# Designing a minibinder against AnfO

The surface covered by this binder lies on AnfO, an Fe-only nitrogenase accessory protein from Pectinatus. It spans several helices, the edge of a β-sheet and the loops between them.

Target sequence: MKIAALINNCGRTISMNESGLLLLYERQKDEQWIKIQQQKYSLENIIDAEQIRKSLKEHIRILSDCHNLLVKDGRTIYRMLFENAGYHIWRFDGPAKMVFEKIAEYDYLYHKKSKEIKIKAMTNYQPLEKDTGYYYMDIRKIMSDKGIHSSAVLMPFLKSGNFKTLELDCNHMPRWFNDILGPLHLKIQDQYTDSGILKIFITKSPARQNK

Starting binder, 94 residues: GISLKELASWRDLLSEDEKIMYDVLAEIAYDIIKRLQKYLKENNITIKSKEDIEKVVEMLKKEAEEEKDPEEKYEMENFAYYSERILPLLYPFN

Co-folded model of the target and the binder:
Amino acid sequence: MKIAALINNCGRTISMNESGLLLLYERQKDEQWIKIQQQKYSLENIIDAEQIRKSLKEHIRILSDCHNLLVKDGRTIYRMLFENAGYHIWRFDGPAKMVFEKIAEYDYLYHKKSKEIKIKAMTNYQPLEKDTGYYYMDIRKIMSDKGIHSSAVLMPFLKSGNFKTLELDCNHMPRWFNDILGPLHLKIQDQYTDSGILKIFITKSPARQNK
Amino acid sequence: GISLKELASWRDLLSEDEKIMYDVLAEIAYDIIKRLQKYLKENNITIKSKEDIEKVVEMLKKEAEEEKDPEEKYEMENFAYYSERILPLLYPFN
Repeated sequence: MKIAALINNCGRTISMNESGLLLLYERQKDEQWIKIQQQKYSLENIIDAEQIRKSLKEHIRILSDCHNLLVKDGRTIYRMLFENAGYHIWRFDGPAKMVFEKIAEYDYLYHKKSKEIKIKAMTNYQPLEKDTGYYYMDIRKIMSDKGIHSSAVLMPFLKSGNFKTLELDCNHMPRWFNDILGPLHLKIQDQYTDSGILKIFITKSPARQNK
Repeated sequence: GISLKELASWRDLLSEDEKIMYDVLAEIAYDIIKRLQKYLKENNITIKSKEDIEKVVEMLKKEAEEEKDPEEKYEMENFAYYSERILPLLYPFN
């Protein structure tokens, strides 16, 4: 189990917006944590996303096979970009080592729960191909299931793009559709049936010019 | 003496809808920021306040409303939508 931390010279967490040290720690027997790697860190006030990405890529490449990053705080844009690169971001203001064991315990439980949800989604809820490229799913049961969010089932399928049309039976328009369909070049049409079911048809938007 | 109660998984503080929104924003952030930087330069705009962000977003929405080609209008509406969400993340003002 490894944890990366942004710290100052005194071992206290620093903001992702500050300069300091990026340290990599590895858990030993008896809950001891040993520093195994160190580097300088700076993402101060960089607003150019390409510069941020290059700096993050360099830091991530040095901290390979670590998926936990502990920081004091920072801009949401940095959190988003680190999470997109595969990190679970932890926030704590204080001595970094003080919380390593709690992070390790939580990380174990988080991965266990996430695995259980993924298996449930794969087992119980999948779009069915009705014709070549034409898929159907009734998501009304998922929308009523407090243990699974509809995105856990639909997002992998939508991102795959392996469909021409997806027809959904819904209780209501999923709120998250507004944030996802544009970036995936998808569009929707919806209508209510005579029985009050919301039908949603998801198709691909016209292709952009390839560049 | 900081309480361990202050340790937080940043992601767990978000609703499921917020997680999806931020995951989508992260996927497109580089493209949107690049387009915004070009737009600001071409219009001689410097962001110094929350009000400047609101002005830029309103300009983008108005340009999308005036577009007659439905496919171009859709793309301009998307750009305005994501710019409205990304600009406060780039320029955090109190």

No binding was measured; every structure and outcome here was computed. Each variant was made from the best design so far and compared with it. Residues belong to the binder unless assigned to the target.

## 1. S9L and W10E

For S9L with W10E, the model expected binding to hold. The pose shifted in this N-terminal loop. Ser9 had hydrogen-bonded to target His88, whereas Leu9 reached target Trp90 and Phe92, which Leu7 released. Glu10 replaced tryptophan's contacts at target Arg79 and Ile89 with a salt bridge and backbone hydrogen bond to target Arg91. Gains and losses apparently balanced, and neither change was kept.

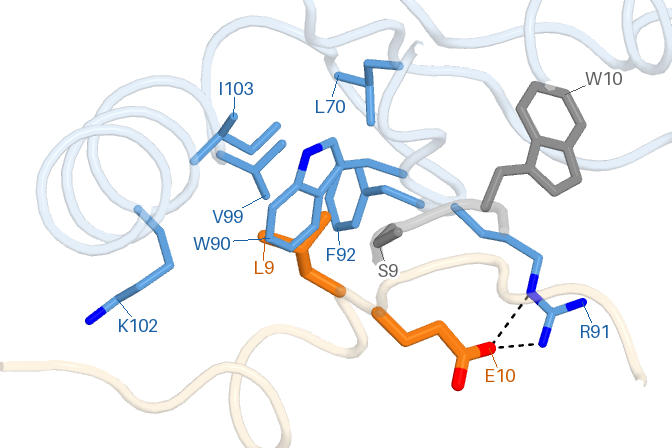
S9L and W10E near target Trp90, Arg91 and Phe92, with the old binder laid onto the new pose, old side chains gray, new ones orange and target residues blue. The close-ups each come from a single predicted structure, whose polar contacts are dashed; the text counts only contacts that most of the models share.

## 2. Y81K and Y82F

The predicted affinity of the Y81K, Y82F variant came out far behind, with no reliable pose. In helix 3, Tyr81 had hydrogen-bonded to target Asp179, and Tyr82 to that residue's backbone while resting on target Pro183. Losing both hydroxyls may have loosened this edge of the interface.

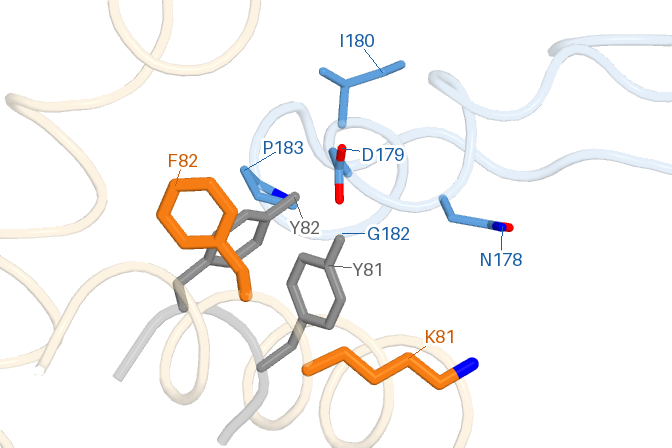
Y81K and Y82F near target Asp179 and Pro183.

## 3. A8V, Y22E and N78D

With A8V, Y22E and N78D, engagement with the target was predicted to be enhanced. In helix 1, Tyr22 had lain against target Thr76 and Met80. Glu22 kept the methionine contact and formed a salt bridge with target Arg79, plausibly outweighing repulsion from nearby target Glu83. Val8 retained the backbone hydrogen bond to target Arg91, and position 78 remained peripheral. No change was isolated, and all three were carried forward.

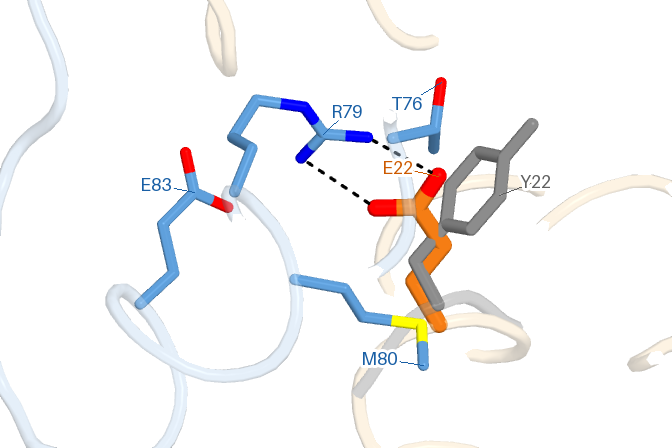
Y22E among target Thr76, Arg79, Met80 and Glu83.

## 4. A29G and Y30H

Two changes were made to helix 1, A29G and Y30H, and the predicted outcome was a steep decline. The model could not place the binder confidently. Tyr30 had covered target Ile52, Arg53 and Leu81, while Ala29 only grazed the target. Histidine offers less hydrophobic surface and glycine destabilizes helices, so either could have contributed.

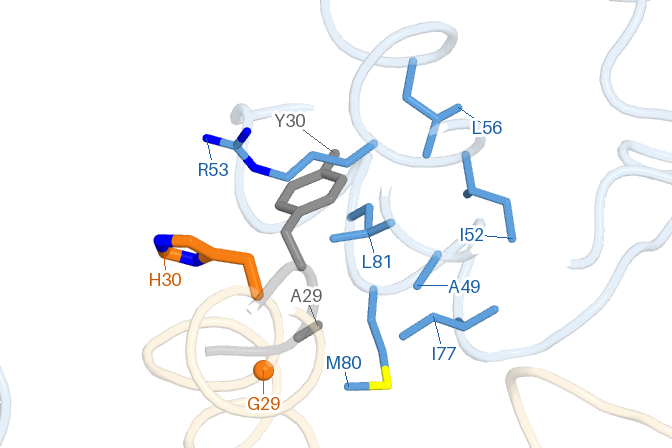
A29G and Y30H near target Ile52, Arg53, Met80 and Leu81.

## 5. L7M, K34L and L89A

L7M, K34L and L89A together were predicted to preserve affinity. Flexible Met7 covered leucine's patch of target Trp90, Phe92, Val99, Lys102 and Ile103, and also reached target Tyr106. Leu34 settled against target Ala49. Ala89 lost target Met80 but gained a backbone hydrogen bond to target Ile77. With no net advantage, the variant was set aside.

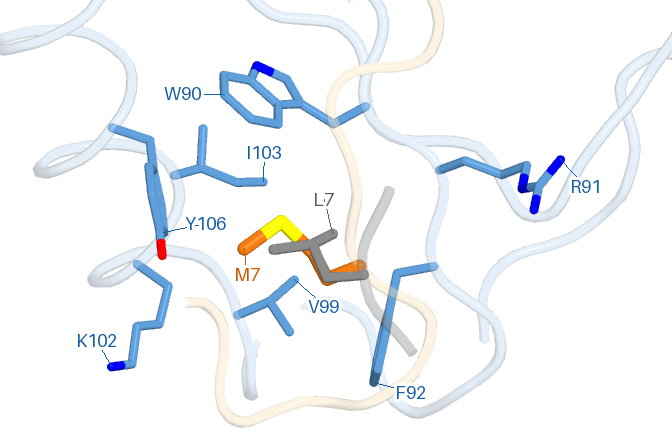
L7M among target Trp90, Phe92, Val99, Ile103 and Tyr106.

## 6. S3T, L25I and Y82W

The affinity of the S3T, L25I, Y82W variant was estimated to be lower than that of the best design so far. Position 3 stayed clear of the target, and Ile25 met target Met80 as leucine had. Trp82 kept target Pro183 but lost tyrosine's packing and hydrogen bond at target Gly182. That loss, or β-branched isoleucine's poorer fit to a helix, could explain the result.

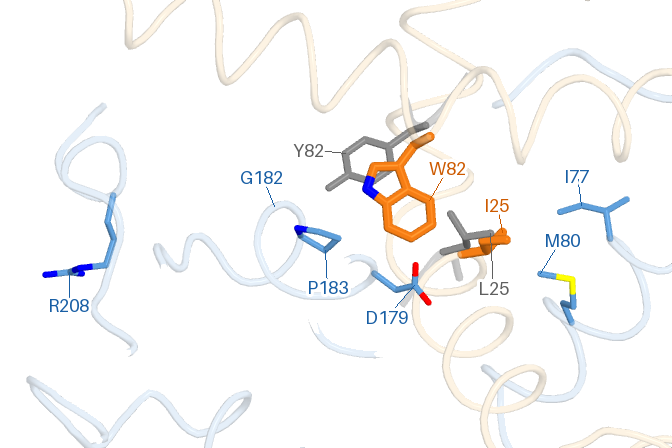
L25I and Y82W near target Met80, Gly182 and Pro183.

## 7. W10E and Q37K

For W10E with Q37K, the model expected binding to rise. Glu10 covered less surface than tryptophan, but kept the backbone hydrogen bond to target Ile89 and added a salt bridge to target Arg91. In helix 1, Lys37 traded glutamine's hydrogen bonds to the target backbone for a salt bridge with target Asp48. Complementary charge probably helped at one or both sites, and both changes were kept.

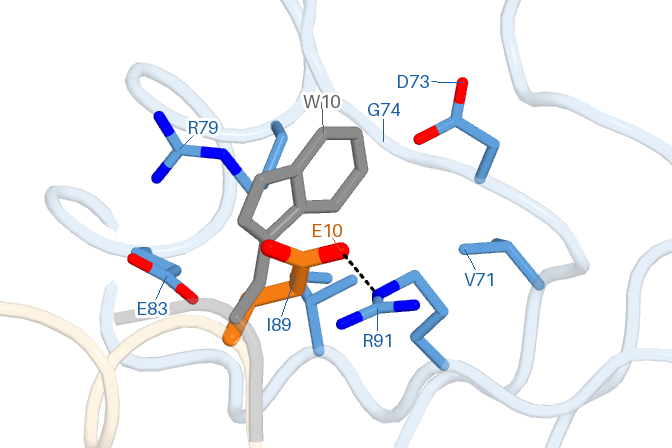
W10E near target Arg79, Ile89 and Arg91.

## 8. V24Y and Y81K

The predicted affinity of the V24Y, Y81K variant came out even. Val24 had touched target Ile180 and Pro183; the larger tyrosine kept only the proline. Lys81 lost the hydrogen bond to target Asp179 and formed no salt bridge in return. Its tolerance here suggested that Y81K alone did not explain variant 2, although the background differed. Neither change was adopted.

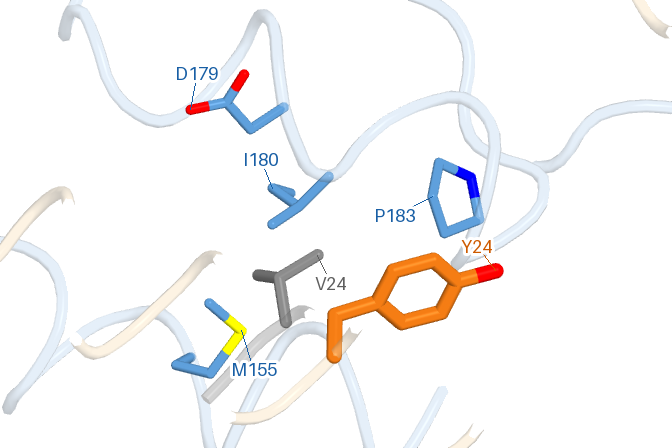
V24Y near target Ile180 and Pro183.

## 9. L7Y and D31E

With L7Y and D31E, engagement was predicted to be impaired. Tyr7 reached target Phe92 but lost leucine's contacts with target Trp90 and Ile103, and neighboring Val8 lost its backbone hydrogen bond to target Arg91. Position 31 hardly met the target in either form. The rigid ring may have pushed the loop away from the target strand.

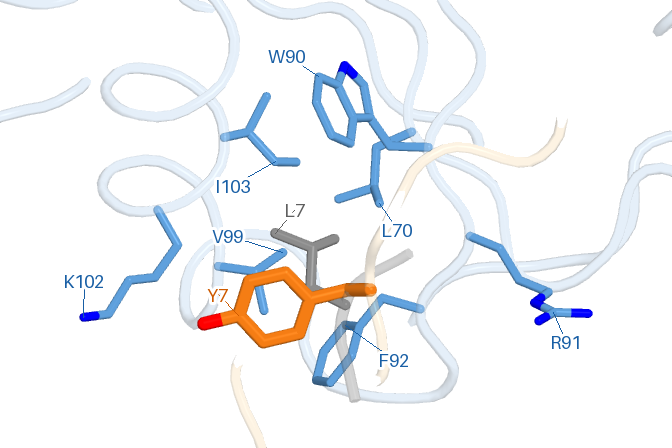
L7Y near target Trp90, Arg91, Phe92 and Ile103.

## 10. E6A and L7I

The changes E6A and L7I left predicted binding about the same. Ile7 retained target Val99 and Lys102 but gave up target Trp90 and Ile103. Ala6 packed against target Phe92, which glutamate had only brushed, perhaps compensating. The best design so far remained in place.

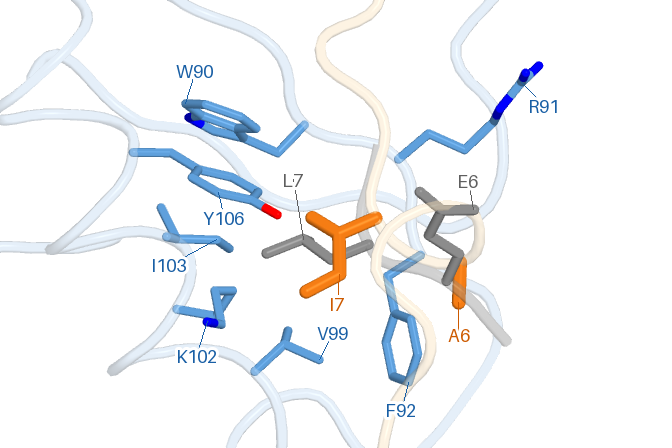
E6A and L7I near target Trp90, Phe92, Val99 and Lys102.

## 11. I20G and A26G

I20G with A26G was predicted to reduce affinity sharply. Ile20 had packed against target Ser151 and Trp176, and Ala26 against target Asn84. The glycines scarcely reached these residues. Besides removing packing surface, they probably made helix 1 more costly to hold in shape.

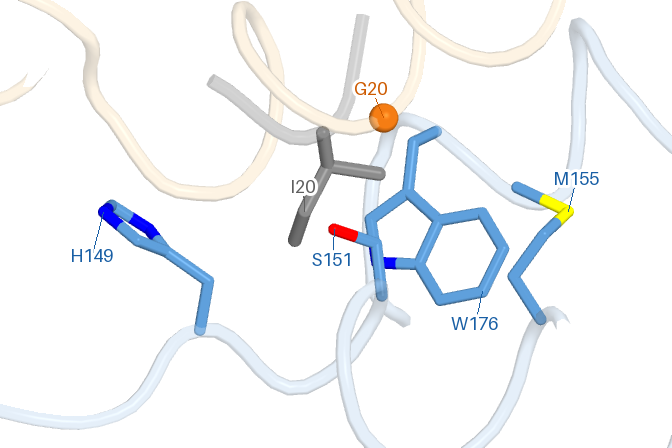
I20G near target Ser151, Met155 and Trp176.

## 12. E22V, A26G and M76L

The affinity of the E22V, A26G, M76L variant was estimated to be far lower, and no dependable pose emerged. Valine could not replace the salt bridge from Glu22 to target Arg79, and glycine again removed the methyl group facing target Asn84. Met76 had made no lasting target contact, so the helix 1 changes were the likelier causes.

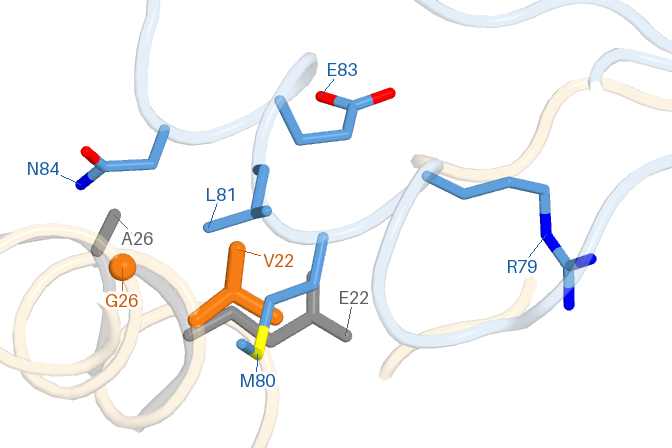
E22V and A26G near target Arg79, Met80 and Asn84.

## 13. K34W and Y91I

For K34W with Y91I, the model expected binding to fall. Lys34 had packed on target Ala49 and paired with target Glu50; tryptophan lost the salt bridge and barely reached the alanine. Near the C-terminus, Ile91 lost most of tyrosine's contact with target Ile47. Since leucine at 34 had been tolerated in variant 5, lost packing may have mattered more than lost charge.

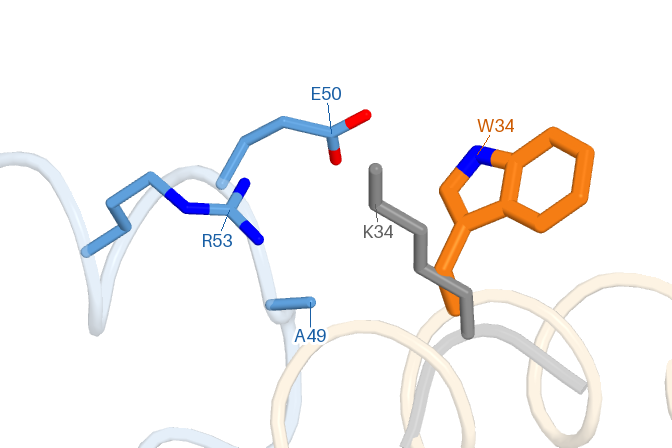
K34W beside target Ala49, Glu50 and Arg53.

## 14. L7Y, E10Y and R85H

The predicted affinity of the L7Y, E10Y, R85H variant came out far behind, without a trustworthy pose. Arg85 had no stable target contact. The tyrosines, however, replaced both the leucine on the hydrophobic patch and the glutamate paired with target Arg91, which may have unseated the N-terminal loop.

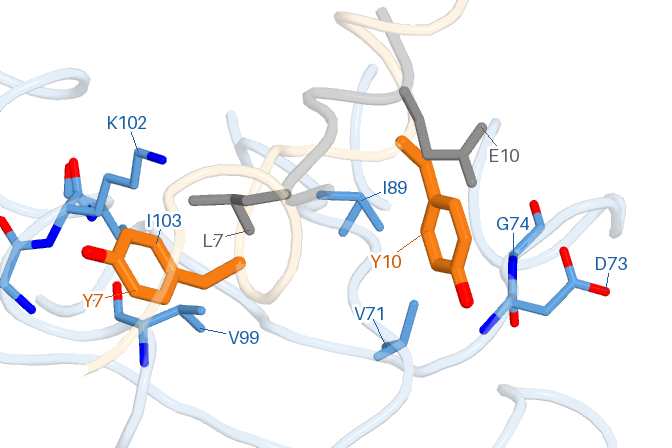
L7Y and E10Y near target Ile89, Val99 and Ile103, with the variant laid onto the earlier design's pose.

## 15. S9L and I20V

With S9L and I20V, engagement was predicted to be enhanced. Leu9 gave up serine's hydrogen bond to target His88 but packed against target His88, Trp90 and Tyr110, an aromatic cluster suited to a nonpolar side chain. Unlike in variant 1, it left Leu7 in place. Val20 kept target Trp176 and exchanged target Ser151 for Met155, while Glu10 gained a hydrogen bond to the backbone of target Gly74. Both changes were carried forward, their contributions unresolved.

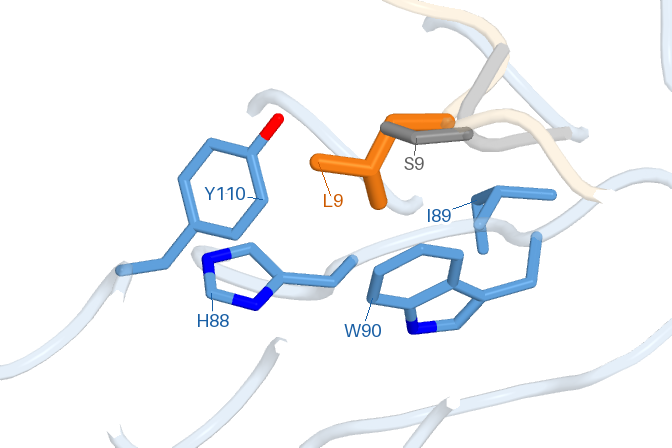
S9L beside target His88, Trp90 and Tyr110.

## 16. E10G, E22D and E27Y

Three glutamates were changed, through E10G, E22D and E27Y, and the predicted outcome was a severe decline. No pose could be assigned with confidence. These residues had formed salt bridges with target Arg91, Arg79 and Lys159, respectively. Glycine and tyrosine removed the charge, and aspartate shortened its reach, probably weakening several pairings at once.

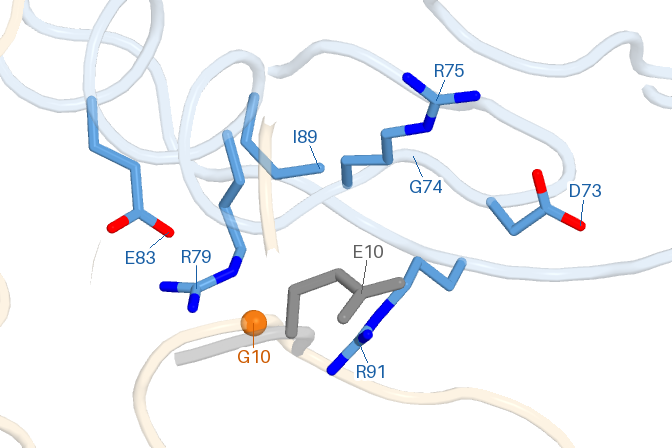
E10G near target Gly74, Arg79, Ile89 and Arg91.

## 17. L13Y and A29I

L13Y with A29I was predicted to reduce affinity greatly, leaving the pose uncertain. Loop residue Leu13 had only skimmed target Arg75 and Arg91, and Ala29 target Ile77, Met80 and Leu81. Such faint contacts did not explain the result, though the larger side chains may have lacked room.

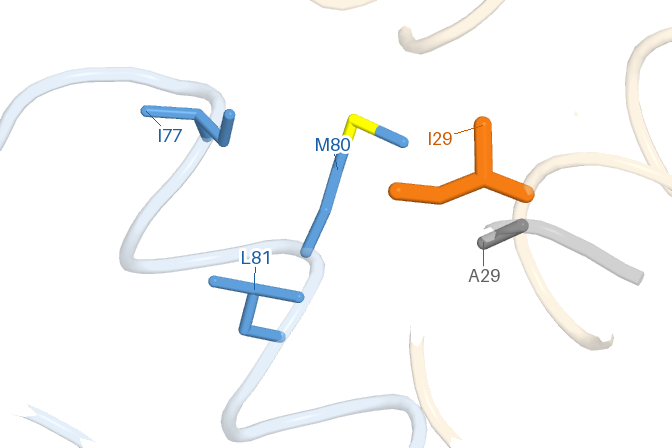
A29I facing target Ile77, Met80 and Leu81.

## 18. A26L and I33L

The affinity of the A26L, I33L variant was estimated to be much lower, and the model found no convincing pose. Ala26 had sat against target Met80 and Asn84, and Ile33 against target Ala49. Leucine at 26 may have crowded the facing helix, although I33L could also have contributed.

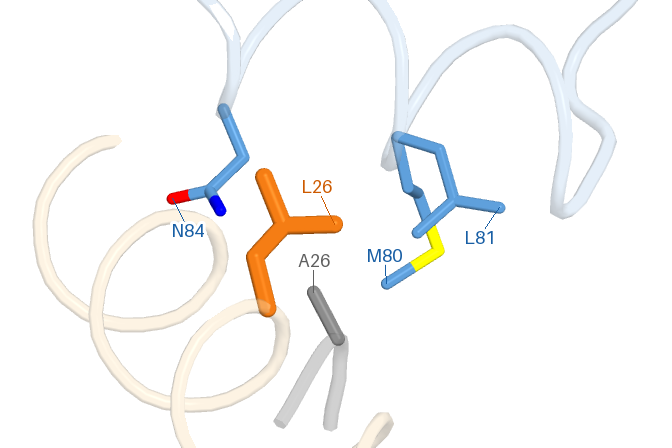
A26L facing target Met80, Leu81 and Asn84.

## The resulting design

Variant 15 was the best overall, carrying A8V, S9L, W10E, I20V, Y22E, Q37K and N78D. It was predicted to bind far better than the starting design, with a confidently modelled interface.

Final sequence: GISLKELVLERDLLSEDEKVMEDVLAEIAYDIIKRLKKYLKENNITIKSKEDIEKVVEMLKKEAEEEKDPEEKYEMEDFAYYSERILPLLYPFN

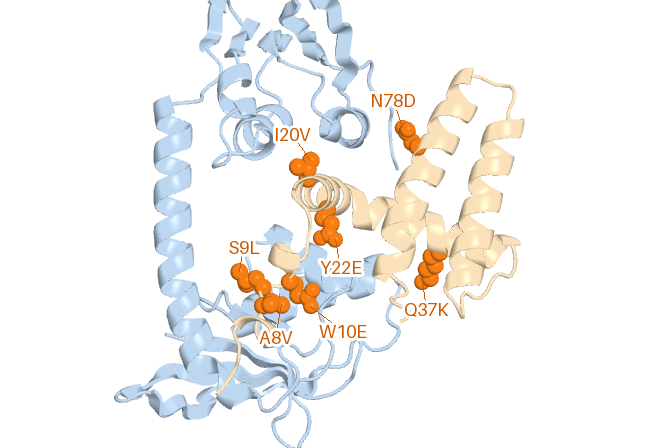
The final complex, with the target pale blue, the binder pale orange and side chains that differ from the start as orange spheres.

## What the target wants

The predictions favored an N-terminal loop that hydrogen-bonded through the backbone at positions 8 and 10 to target Arg91 and Ile89. Position 7 suited leucine, methionine or isoleucine on the patch around target Val99, and position 9 suited leucine beside target Trp90.

They also favored complementary charges: Glu10, Glu22 and Glu27 opposite target Arg91, Arg79 and Lys159, and Lys37 opposite target Asp48. Packing came from valine or isoleucine at 20 against target Trp176, and from Tyr30, Tyr82 and Tyr91 against target Leu81, Pro183 and Ile47, respectively. Alanine appeared to suit positions 26 and 29, close to the target helix bearing Met80.

The predictions disfavored tyrosine at 7, glycine in helix 1, larger residues at 26 or 29, and loss of the paired glutamates. Because every variant combined changes, each of these preferences remains an inference.